Student: The binder covers a patch of ribosomal protein uL23 where helices, strands and loops meet, with hydrophobic side chains bordered by charged ones.

The target sequence is: MTELHQIVKRMLVTEKSTLEKDEKNKYYFEVDRRANKIEIRKAVERLLKVTVDDVHVINIKGKKKRTGRIIGKRRDWKKAVVTLAQGNTIDIYHGV

The starting antibody Fv is: VH: EVQLVESGGGVVQPGGSLRLSCAASGFTFSNHAMHWVRQAPGKGLEWVSVIWIDPNNKYYADSVKGRFSISRDDSKNSLYLQMNSLRTEDTALYYCAKGLTLPVFGFLITNMVIDVWGQGTTVTVSS VL: QSVLTQPPSASGTPGQRVTISCSGSSSFLERRYVNWYQQLPGTAPKLLIYSNDDRPSGVPDRFSGSKSGTSASLAISGLQSEDEADYYCAATGSNGNLVFGGGTKLTVL

In silico complex, binder last:
């Protein structure tokens, strides 16, 4: 399971992603930059115990930032849009 | 100590109706999909219906579609099955069943896994 | 129609290892997780294995599940007389439904 956690890093929750969850059964994740659609599908299905219909990936370039005299770049990252099969649900758990 | 207690079974003639109830306790009922599963005498398990956390999100086996209606009342921790136009092949022990819900990444995951079953209520459809 | 096929019966002696298979078409079972249910005589079913190989709390570790391609297996090691039961595999169908296998009657000799 260690490789699966390296592939799927966190769920992304925004106002837009919440609407797409409710209307289109779509869920957004930050994933490993090197992961392809097949690896992401397998990781999401195994880790979350759900069936996936579709995966779409978006590569996001990191933006430059300045911290004092040091100019750095935020890390490039990959976003996955995952559509779950009918009858699968992921809800936000609010407990600690 | 999850408990599911079914009631409402009985003997009816073909074409009749029955309403099954399931009283749930020991868990947060509103966080779980709920199922009906039946088992004819001496036969295997046959899935009948599911109702999801959104009570408008419902599915039925083809064999019962149009005749049975599943519903839930989260304020009463209760699941229902309205059975109309009953046939002899509907004769079975009807189980109330609780869907599994797991926390993952701070989220709740619901799917078609059944983790707790009731004892069942018997429906007999005969002339 | 989605069908899960199990052998109708299986048998073993105490202490042996027994496997029960569950097969489906490649278009159906390859992308689906398989669950296993135990039904002791005269009782309600009980969840034994979920998501191919996960064991709920309270299920002994001598029960294990696996899935390869179009086939899933339930394995019971150290067979005991109380394991005599019907065993069902299950998976999500194509239309929001749940599909059970026909069941396997396990006899402990």
């Amino acid at each position: 399971m260690t490789e699966l956690h390296q592939i799927v890093k966190r769920m992304l929750v925004t106002e837009k992603s919440t609407l797409e969850k409710d209307e289109k059964n779509k869920y957004y994740f930050e994933v490993d930059r090197r992961a392809n659609k097949i690896e992401i599908r397998k990781a999401v299905e195994r880790l979350l115990k759900v069936t996936v219909d579709d995966v779409h990936v978006i590569n996001i370039k990191g933006k430059k930032k300045r911290t004092g005299r040091i100019i750095g770049k935020r890390r490039d990252w990959k976003k996955a849009v995952v559509t779950l099969a009918q009858g699968n649900t992921i809800d936000i758990y609010h407990g600690v | 100590e999850v408990q599911l207690v079914e009631s409402g079974g009985g003997v009816v003639q073909p074409g009749g109706s029955l309403r099954l109830s399931c009283a749930a306790s020991g868990f947060t009922f509103s966080n779980h999909a709920m199922h009906w599963v039946r088992q004819a005498p001496g036969k295997g398990l046959e899935w009948v219906s599911v109702i999801w956390i959104d009570p408008n999100n419902k599915y039925y086996a083809d064999s019962v579609k149009g005749r049975f209606s599943i519903s839930r009342d989260d304020s009463k921790n209760s699941l229902y099955l309205q059975m109309n136009s009953l046939r002899t092949e509907d004769t079975a022990l009807y189980y109330c069943a609780k869907g599994l819900t797991l926390p993952v990444f701070g989220f709740l995951i619901t799917n078609m896994v059944i983790d707790v079953w009731g004892q069942g209520t018997t429906v007999t459809v005969s002339s | 129609q989605s069908v899960l096929t199990q052998p109708p019966s299986a048998s073993g002696t105490p202490g042996q290892r027994v496997t029960i298979s569950c097969s489906g078409s490649s278009s159906f079972l390859e992308r689906r997780y398989v669950n296993w249910y135990q039904q002791l005589p005269g009782t309600a079913p009980k969840l034994l294995i979920y998501s191919n190989d996960d064991r709920p709390s309270g299920v002994p570790d001598r029960f294990s599940g696996s899935k390869s391609g179009t086939s899933a297996s339930l394995a019971i090691s150290g067979l005991q007389s109380e394991d005599e039961a019907d065993y069902y595999c299950a998976a999500t169908g194509s239309n929001g439904n749940l599909v059970f296998g026909g069941g396997t009657k396990l006899t402990v000799l």

How do they fit together?

Tutor: Numbering runs sequentially along each chain; I mark binder residues VH or VL, and unmarked ones are the target's. In CDR-H3, VH F105 rests on V8 and L47, VH F107 on V13 and I92, and VH I109 on L48 and I90. VL Y33 lies against E45 and R46, and VL D54 forms a salt bridge with K49. Every structure and every effect on binding here comes from computation, not from experiment.

Student: In the first trial, do VH V104→N, VH F107→L and VL S51→G push affinity up or down?

Tutor: Neither, by the prediction, so the starting design remains the parent sequence, the best so far on which each trial builds. VH N104 hydrogen-bonds to H5 and the L47 backbone, where valine only brushes the surface. VH L107 keeps I92 but trades V13 for H94, and VL position 51 stays marginal. Gains and losses may cancel.

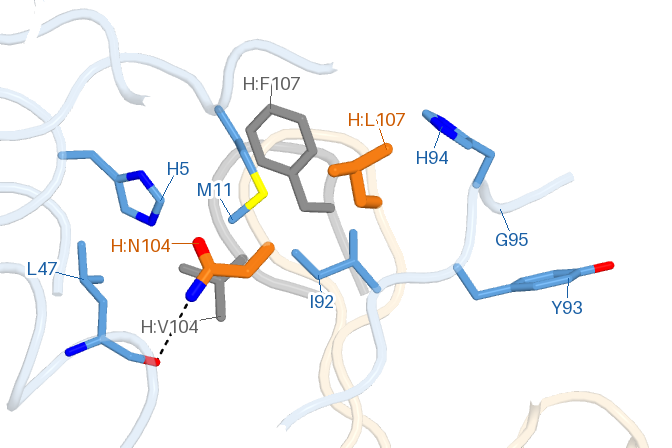
VH F107→L and VH V104→N near H5, L47, I92 and H94, with the old binder overlaid on the new pose, old side chains gray, new ones orange and target residues blue. Only one of the repeated predictions is pictured each time, with dashes for its possible hydrogen bonds; the text goes by what most predictions agree on, which may be fewer bonds.

Student: Can the VH P103→V variant out-bind the parent sequence?

Tutor: Yes, it is predicted to, and it becomes the parent sequence. This CDR-H3 proline has no lasting contact, whereas valine settles against Y93. VH T110 also gains a hydrogen bond to T89 and VH M112 meets G87, although VH F105 leaves V8 and VH F107 leaves V13. Removing proline's backbone constraint probably lets the loop reseat.

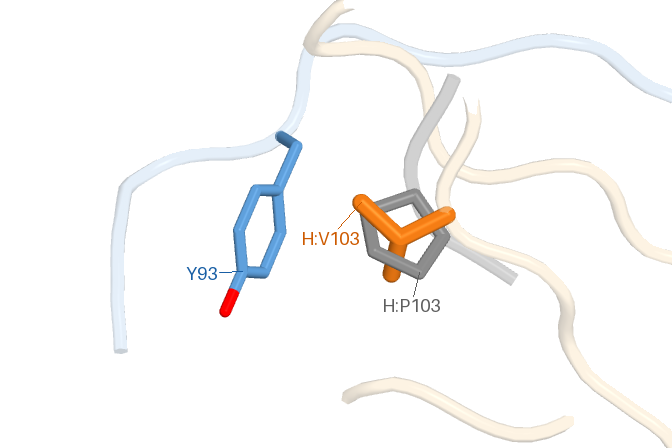
VH P103→V beside target Y93.

Student: What consequence do VH D54→N, VH F105→Y and VL G96→N have for binding?

Tutor: Predicted binding becomes stronger, and all three carry forward. In CDR-L3, glycine only grazes Q86, while VL N96 lies against it and hydrogen-bonds to it and to the G87 backbone. VH Y105 covers H5 and L47 as phenylalanine does, and VH position 54 has no stable contact either way. The new polar contacts are a plausible cause, but the trial doesn't isolate them.

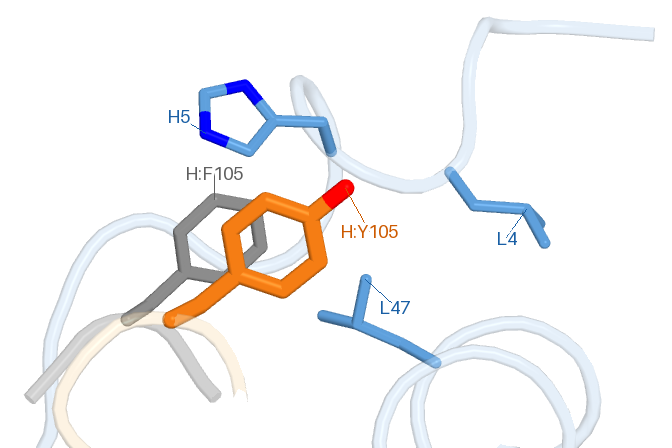
VH F105→Y with target L4, H5 and L47.

Student: I'd welcome your opinion on whether VH Y59→M with VL F28→S moves affinity up or down.

Tutor: Up, in the model, and both join the parent sequence. VH M59 in CDR-H2 reaches Q86, which tyrosine doesn't hold, perhaps because a flexible chain fits there more easily. Neither residue at VL position 28 engages the target. Elsewhere, VH Y105 meets L4, VL R32 meets T51 and VH N111 bonds to the K49 backbone. VH F107 loses F29, VH L108 its packing against D91, and VL N96 its backbone bond to Q86.

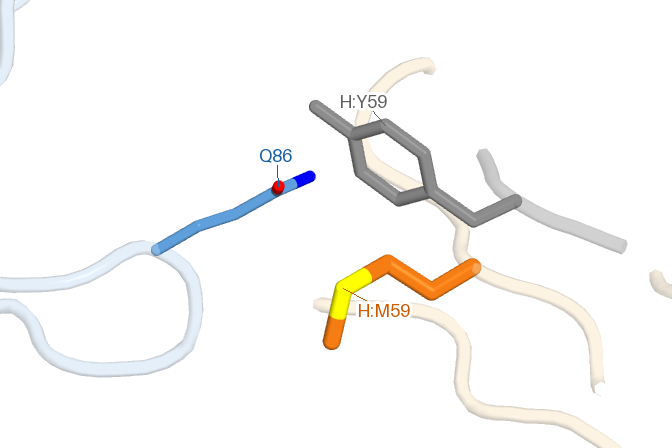
VH Y59→M beside target Q86.

Student: Can a variant with VL R31→K and VL N96→V bind better than the parent sequence?

Tutor: No, it falls short in the prediction and is dropped. VL R31 in CDR-L1 sits near the similarly charged R41, while lysine just skims T51. Valine at VL position 96 still lies against Q86 but has no polar side chain, and VH F107 shifts from I92 to F29. Any relief of charge repulsion is apparently not enough.

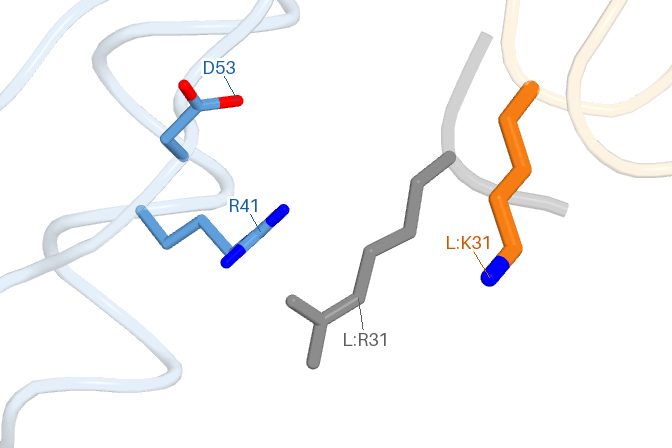
VL R31→K with target R41 and D53.

Student: What do VH L108→M and VH T110→I do to binding?

Tutor: It is predicted to become far weaker, so neither is kept. In the parent sequence, VH L108 and VH T110 pair backbone to backbone with D91 and T89, like a neighbouring strand. The leucine also covers Y93, and the threonine side chain hydrogen-bonds to T89. The variant cannot be placed reliably, so its contacts are unknown, though isoleucine lacks threonine's hydroxyl.

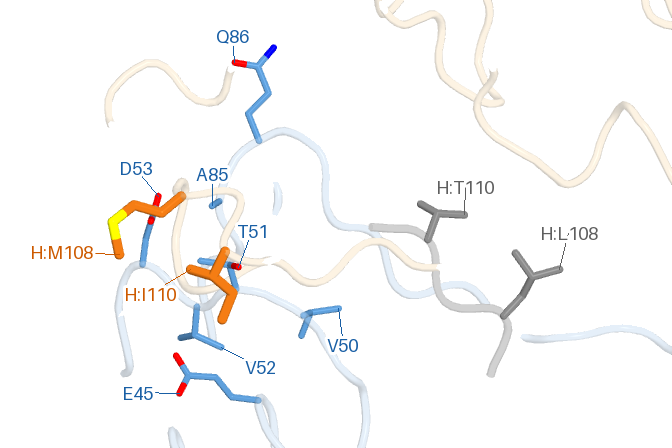
VH T110→I and VH L108→M, overlaid on the parent sequence's pose, with target E45, V50, T51 and Q86.

Student: Does VL N96→I alone raise or lower affinity?

Tutor: It lowers the computed affinity, so asparagine stays. Both residues touch Q86, but VH N111 loses its bond to the K49 backbone and VH F107 again swaps I92 for F29, while VL R31 gains a salt bridge to E45. Taken with the valine variant, this suggests that a branched hydrophobic residue suits this polar loop less well than an amide.

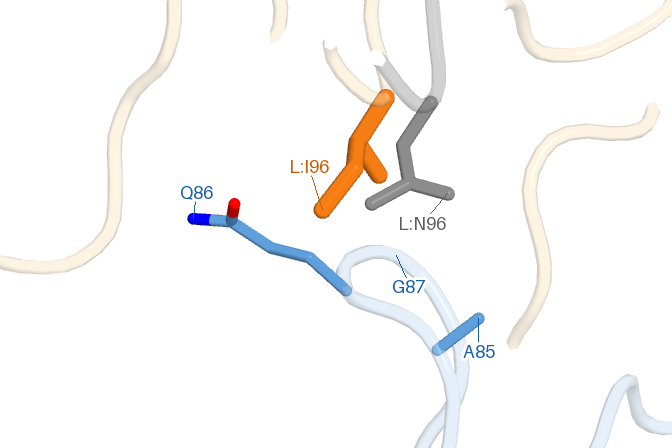
VL N96→I with target A85, Q86 and G87.

Student: Can VH T110→L, VL Y33→F and VL S51→P together out-bind the parent sequence?

Tutor: No, they are predicted to fall far short, and are discarded. VH L110 keeps the backbone pairing with T89 but loses the side-chain bond. VL F33 lies against E45, K49 and V50 without tyrosine's bond to the E45 backbone. VL P51 presses on K49, which serine hardly reaches, and VH Y105 leaves L4. The missing hydroxyls may matter, as may a proline in CDR-L2.

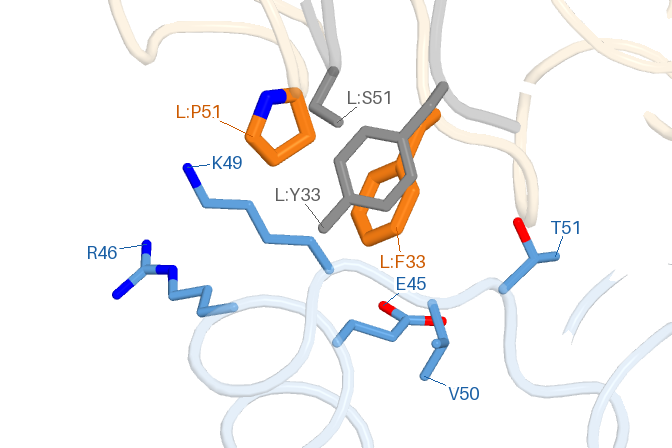
VL Y33→F and VL S51→P with target E45, R46, K49 and V50.

Student: What consequence does VH L108→F have?

Tutor: Modelled binding becomes weaker, so leucine stays. Phenylalanine retains the backbone bond with D91 and the contact with Y93, and adds packing against D91, while VH Y105 loses L4. The contacts don't clearly explain the drop; the larger ring may nudge the loop.

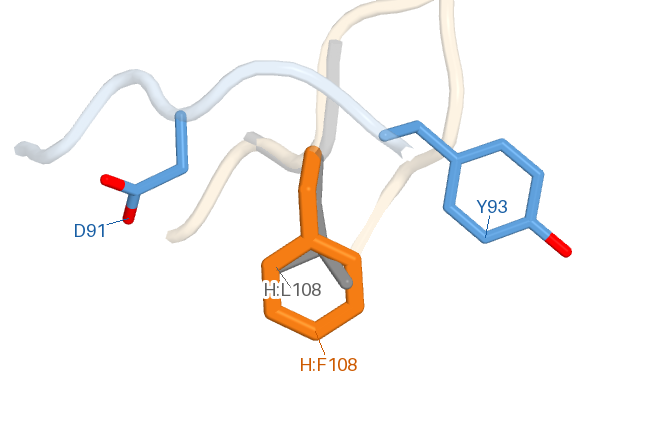
VH L108→F with target D91 and Y93.

Student: Which way do you expect VH N31→L and VL N52→D to push affinity?

Tutor: Up, according to the prediction, and both enter the parent sequence. These positions, in CDR-H1 and CDR-L2, make no persistent contact before or after, so the contacts leave this gain unexplained.

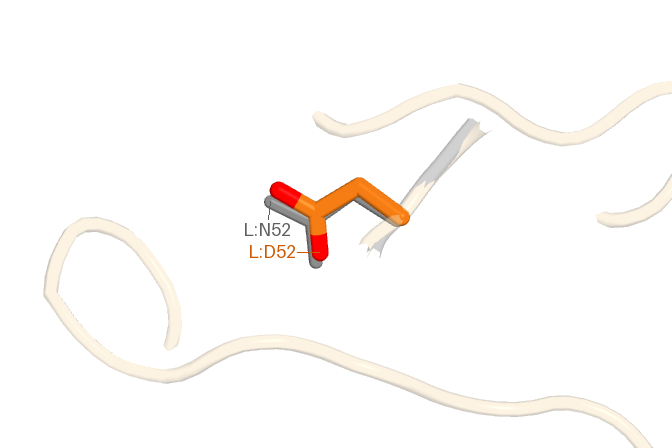
VL N52→D, with no target residue near enough to draw.

Student: Can the variant with VH M59→F and VL Y33→F out-bind the parent sequence?

Tutor: No, its predicted binding is weaker, and it is set aside. VH F59 loses methionine's hold on Q86. VL F33 keeps K49 and V50 but no longer touches or bonds to E45. VH W52 also loses its Q86 contact and G87 bond, and VH Y105 leaves L47, although VL N96 gains bonds to Q86 and G87. Either mutation could be responsible.

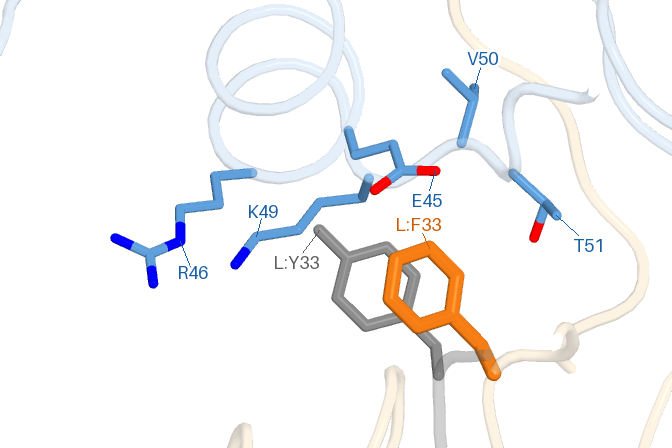
VL Y33→F with target E45, K49 and V50.

Student: How do VH T110→G, VH M112→F and VL Y33→K affect binding?

Tutor: It becomes far weaker in the model, so the parent sequence stands. VH G110 still bonds to T89, but only through its backbone, and VH F112 sits on G87 as methionine does. VL K33 merely grazes V50 and T51, giving up tyrosine's packing and its bond to E45. Despite some new contacts elsewhere, VH W52 loosens from Q86 and G87, and VH F107 leaves I92. Losing the tyrosine ring and making CDR-H3 more flexible could both contribute.

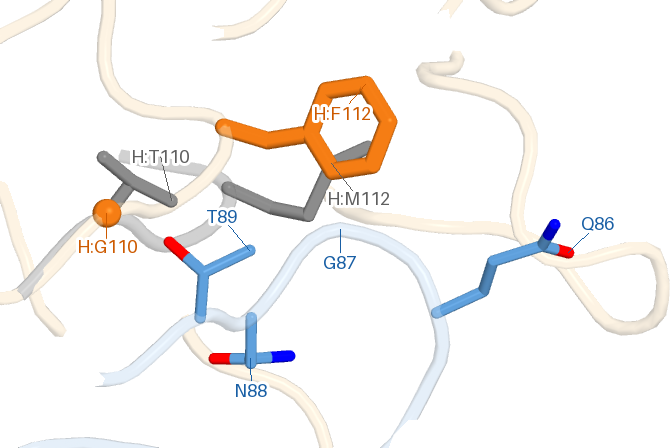
VH T110→G and VH M112→F with target Q86, G87, N88 and T89.

Student: In your view, do VH F107→Y, VH N111→G and VL D54→Q send affinity up or down?

Tutor: Down, by a large predicted margin, and none is retained. VH F107 nestles among M11, F29, L48, I90 and I92; tyrosine bonds to the M11 backbone but loses F29 and L48. VH G111 gives up the bond to the K49 backbone, and VL Q54 forfeits the salt bridge to its side chain. A poorer hydrophobic fit and the release of K49 are both plausible causes.

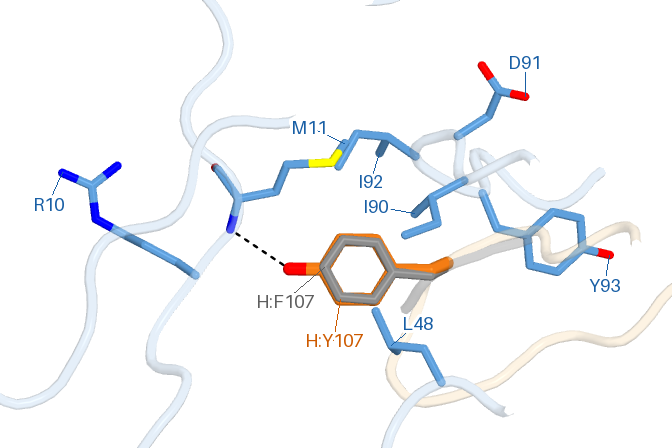
VH F107→Y with target M11, L48, I90 and I92.

Student: Can VH W52→N with VH Y105→M out-bind the parent sequence?

Tutor: No, the prediction is a tie, and the parent sequence is unchanged. In CDR-H2, tryptophan covers Q86 and G87 and bonds to the G87 backbone, whereas asparagine only skims G87 and T89. VH M105 keeps L47 but loses H5. A new bond from the VH K58 backbone to Q86, and VH V104 resting on L48, may compensate.

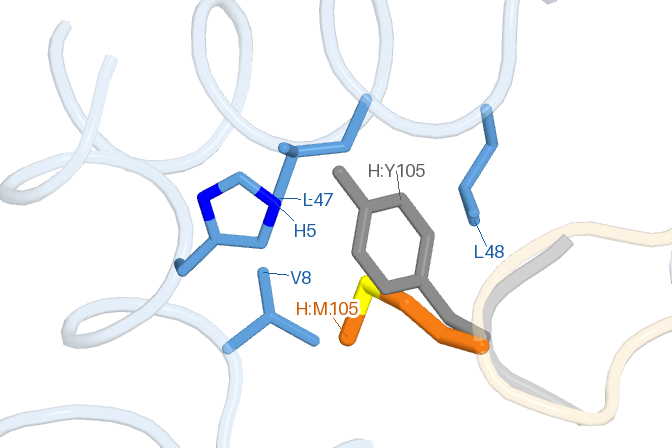
VH Y105→M with target H5, V8, L47 and L48.

Student: What consequence do VH G106→L and VH I109→R have for binding?

Tutor: It is expected to become far weaker, and both are rejected. VH G106 pairs with the Y93 backbone, and VH I109 lies on L48 and I90. No trustworthy pose emerges for the variant. I can only infer that a charge suits that hydrophobic surface poorly, or that the loop needs glycine's small size.

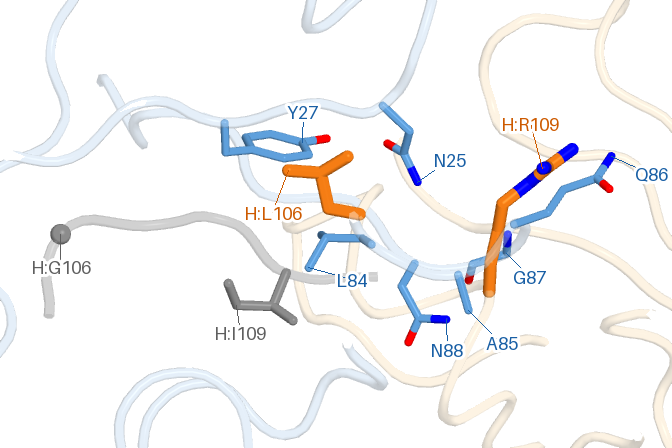
VH G106→L and VH I109→R, overlaid on the parent sequence's pose, with target N25, Y27, Q86 and N88.

Student: Which design comes out best overall?

Tutor: The one carrying VH N31→L, D54→N, Y59→M, P103→V and F105→Y, with VL F28→S, N52→D and G96→N. It is predicted to bind far better than the start, with a confidently modelled interface.

Its sequence is: VH: EVQLVESGGGVVQPGGSLRLSCAASGFTFSLHAMHWVRQAPGKGLEWVSVIWINPNNKMYADSVKGRFSISRDDSKNSLYLQMNSLRTEDTALYYCAKGLTLVVYGFLITNMVIDVWGQGTTVTVSS VL: QSVLTQPPSASGTPGQRVTISCSGSSSSLERRYVNWYQQLPGTAPKLLIYSDDDRPSGVPDRFSGSKSGTSASLAISGLQSEDEADYYCAATGSNNNLVFGGGTKLTVL

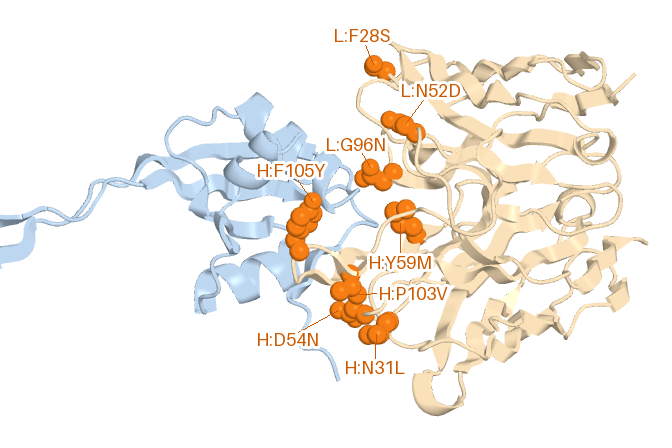
The whole final complex, with the target pale blue, the binder pale orange and side chains that differ from the start as orange spheres.

Student: What does this target want from a binder?

Tutor: The predictions favor a CDR-H3 that runs alongside the target's strand, with VH G106, L108 and T110 pairing with the backbones of Y93, D91 and T89, and hydrophobic VH F107 and I109 covering the patch around L48 and I90. Single mutations give the clearest preferences: valine over proline at VH 103, leucine over phenylalanine at VH 108, and asparagine over isoleucine at VL 96.

Evidence from combined mutations is less certain, but it favors a hydroxyl at VH T110, tyrosine at VL 33 for the E45 backbone, flexible VH M59 beside Q86, and VH N111 with acidic VL D54 to hold K49. VH 52 and 105 appear more tolerant, and leucine at VH 107 passes in one combination. The predictions argue against removing those hydroxyls, releasing K49, adding bulk at VH 106, or putting polar or charged groups into the hydrophobic patch.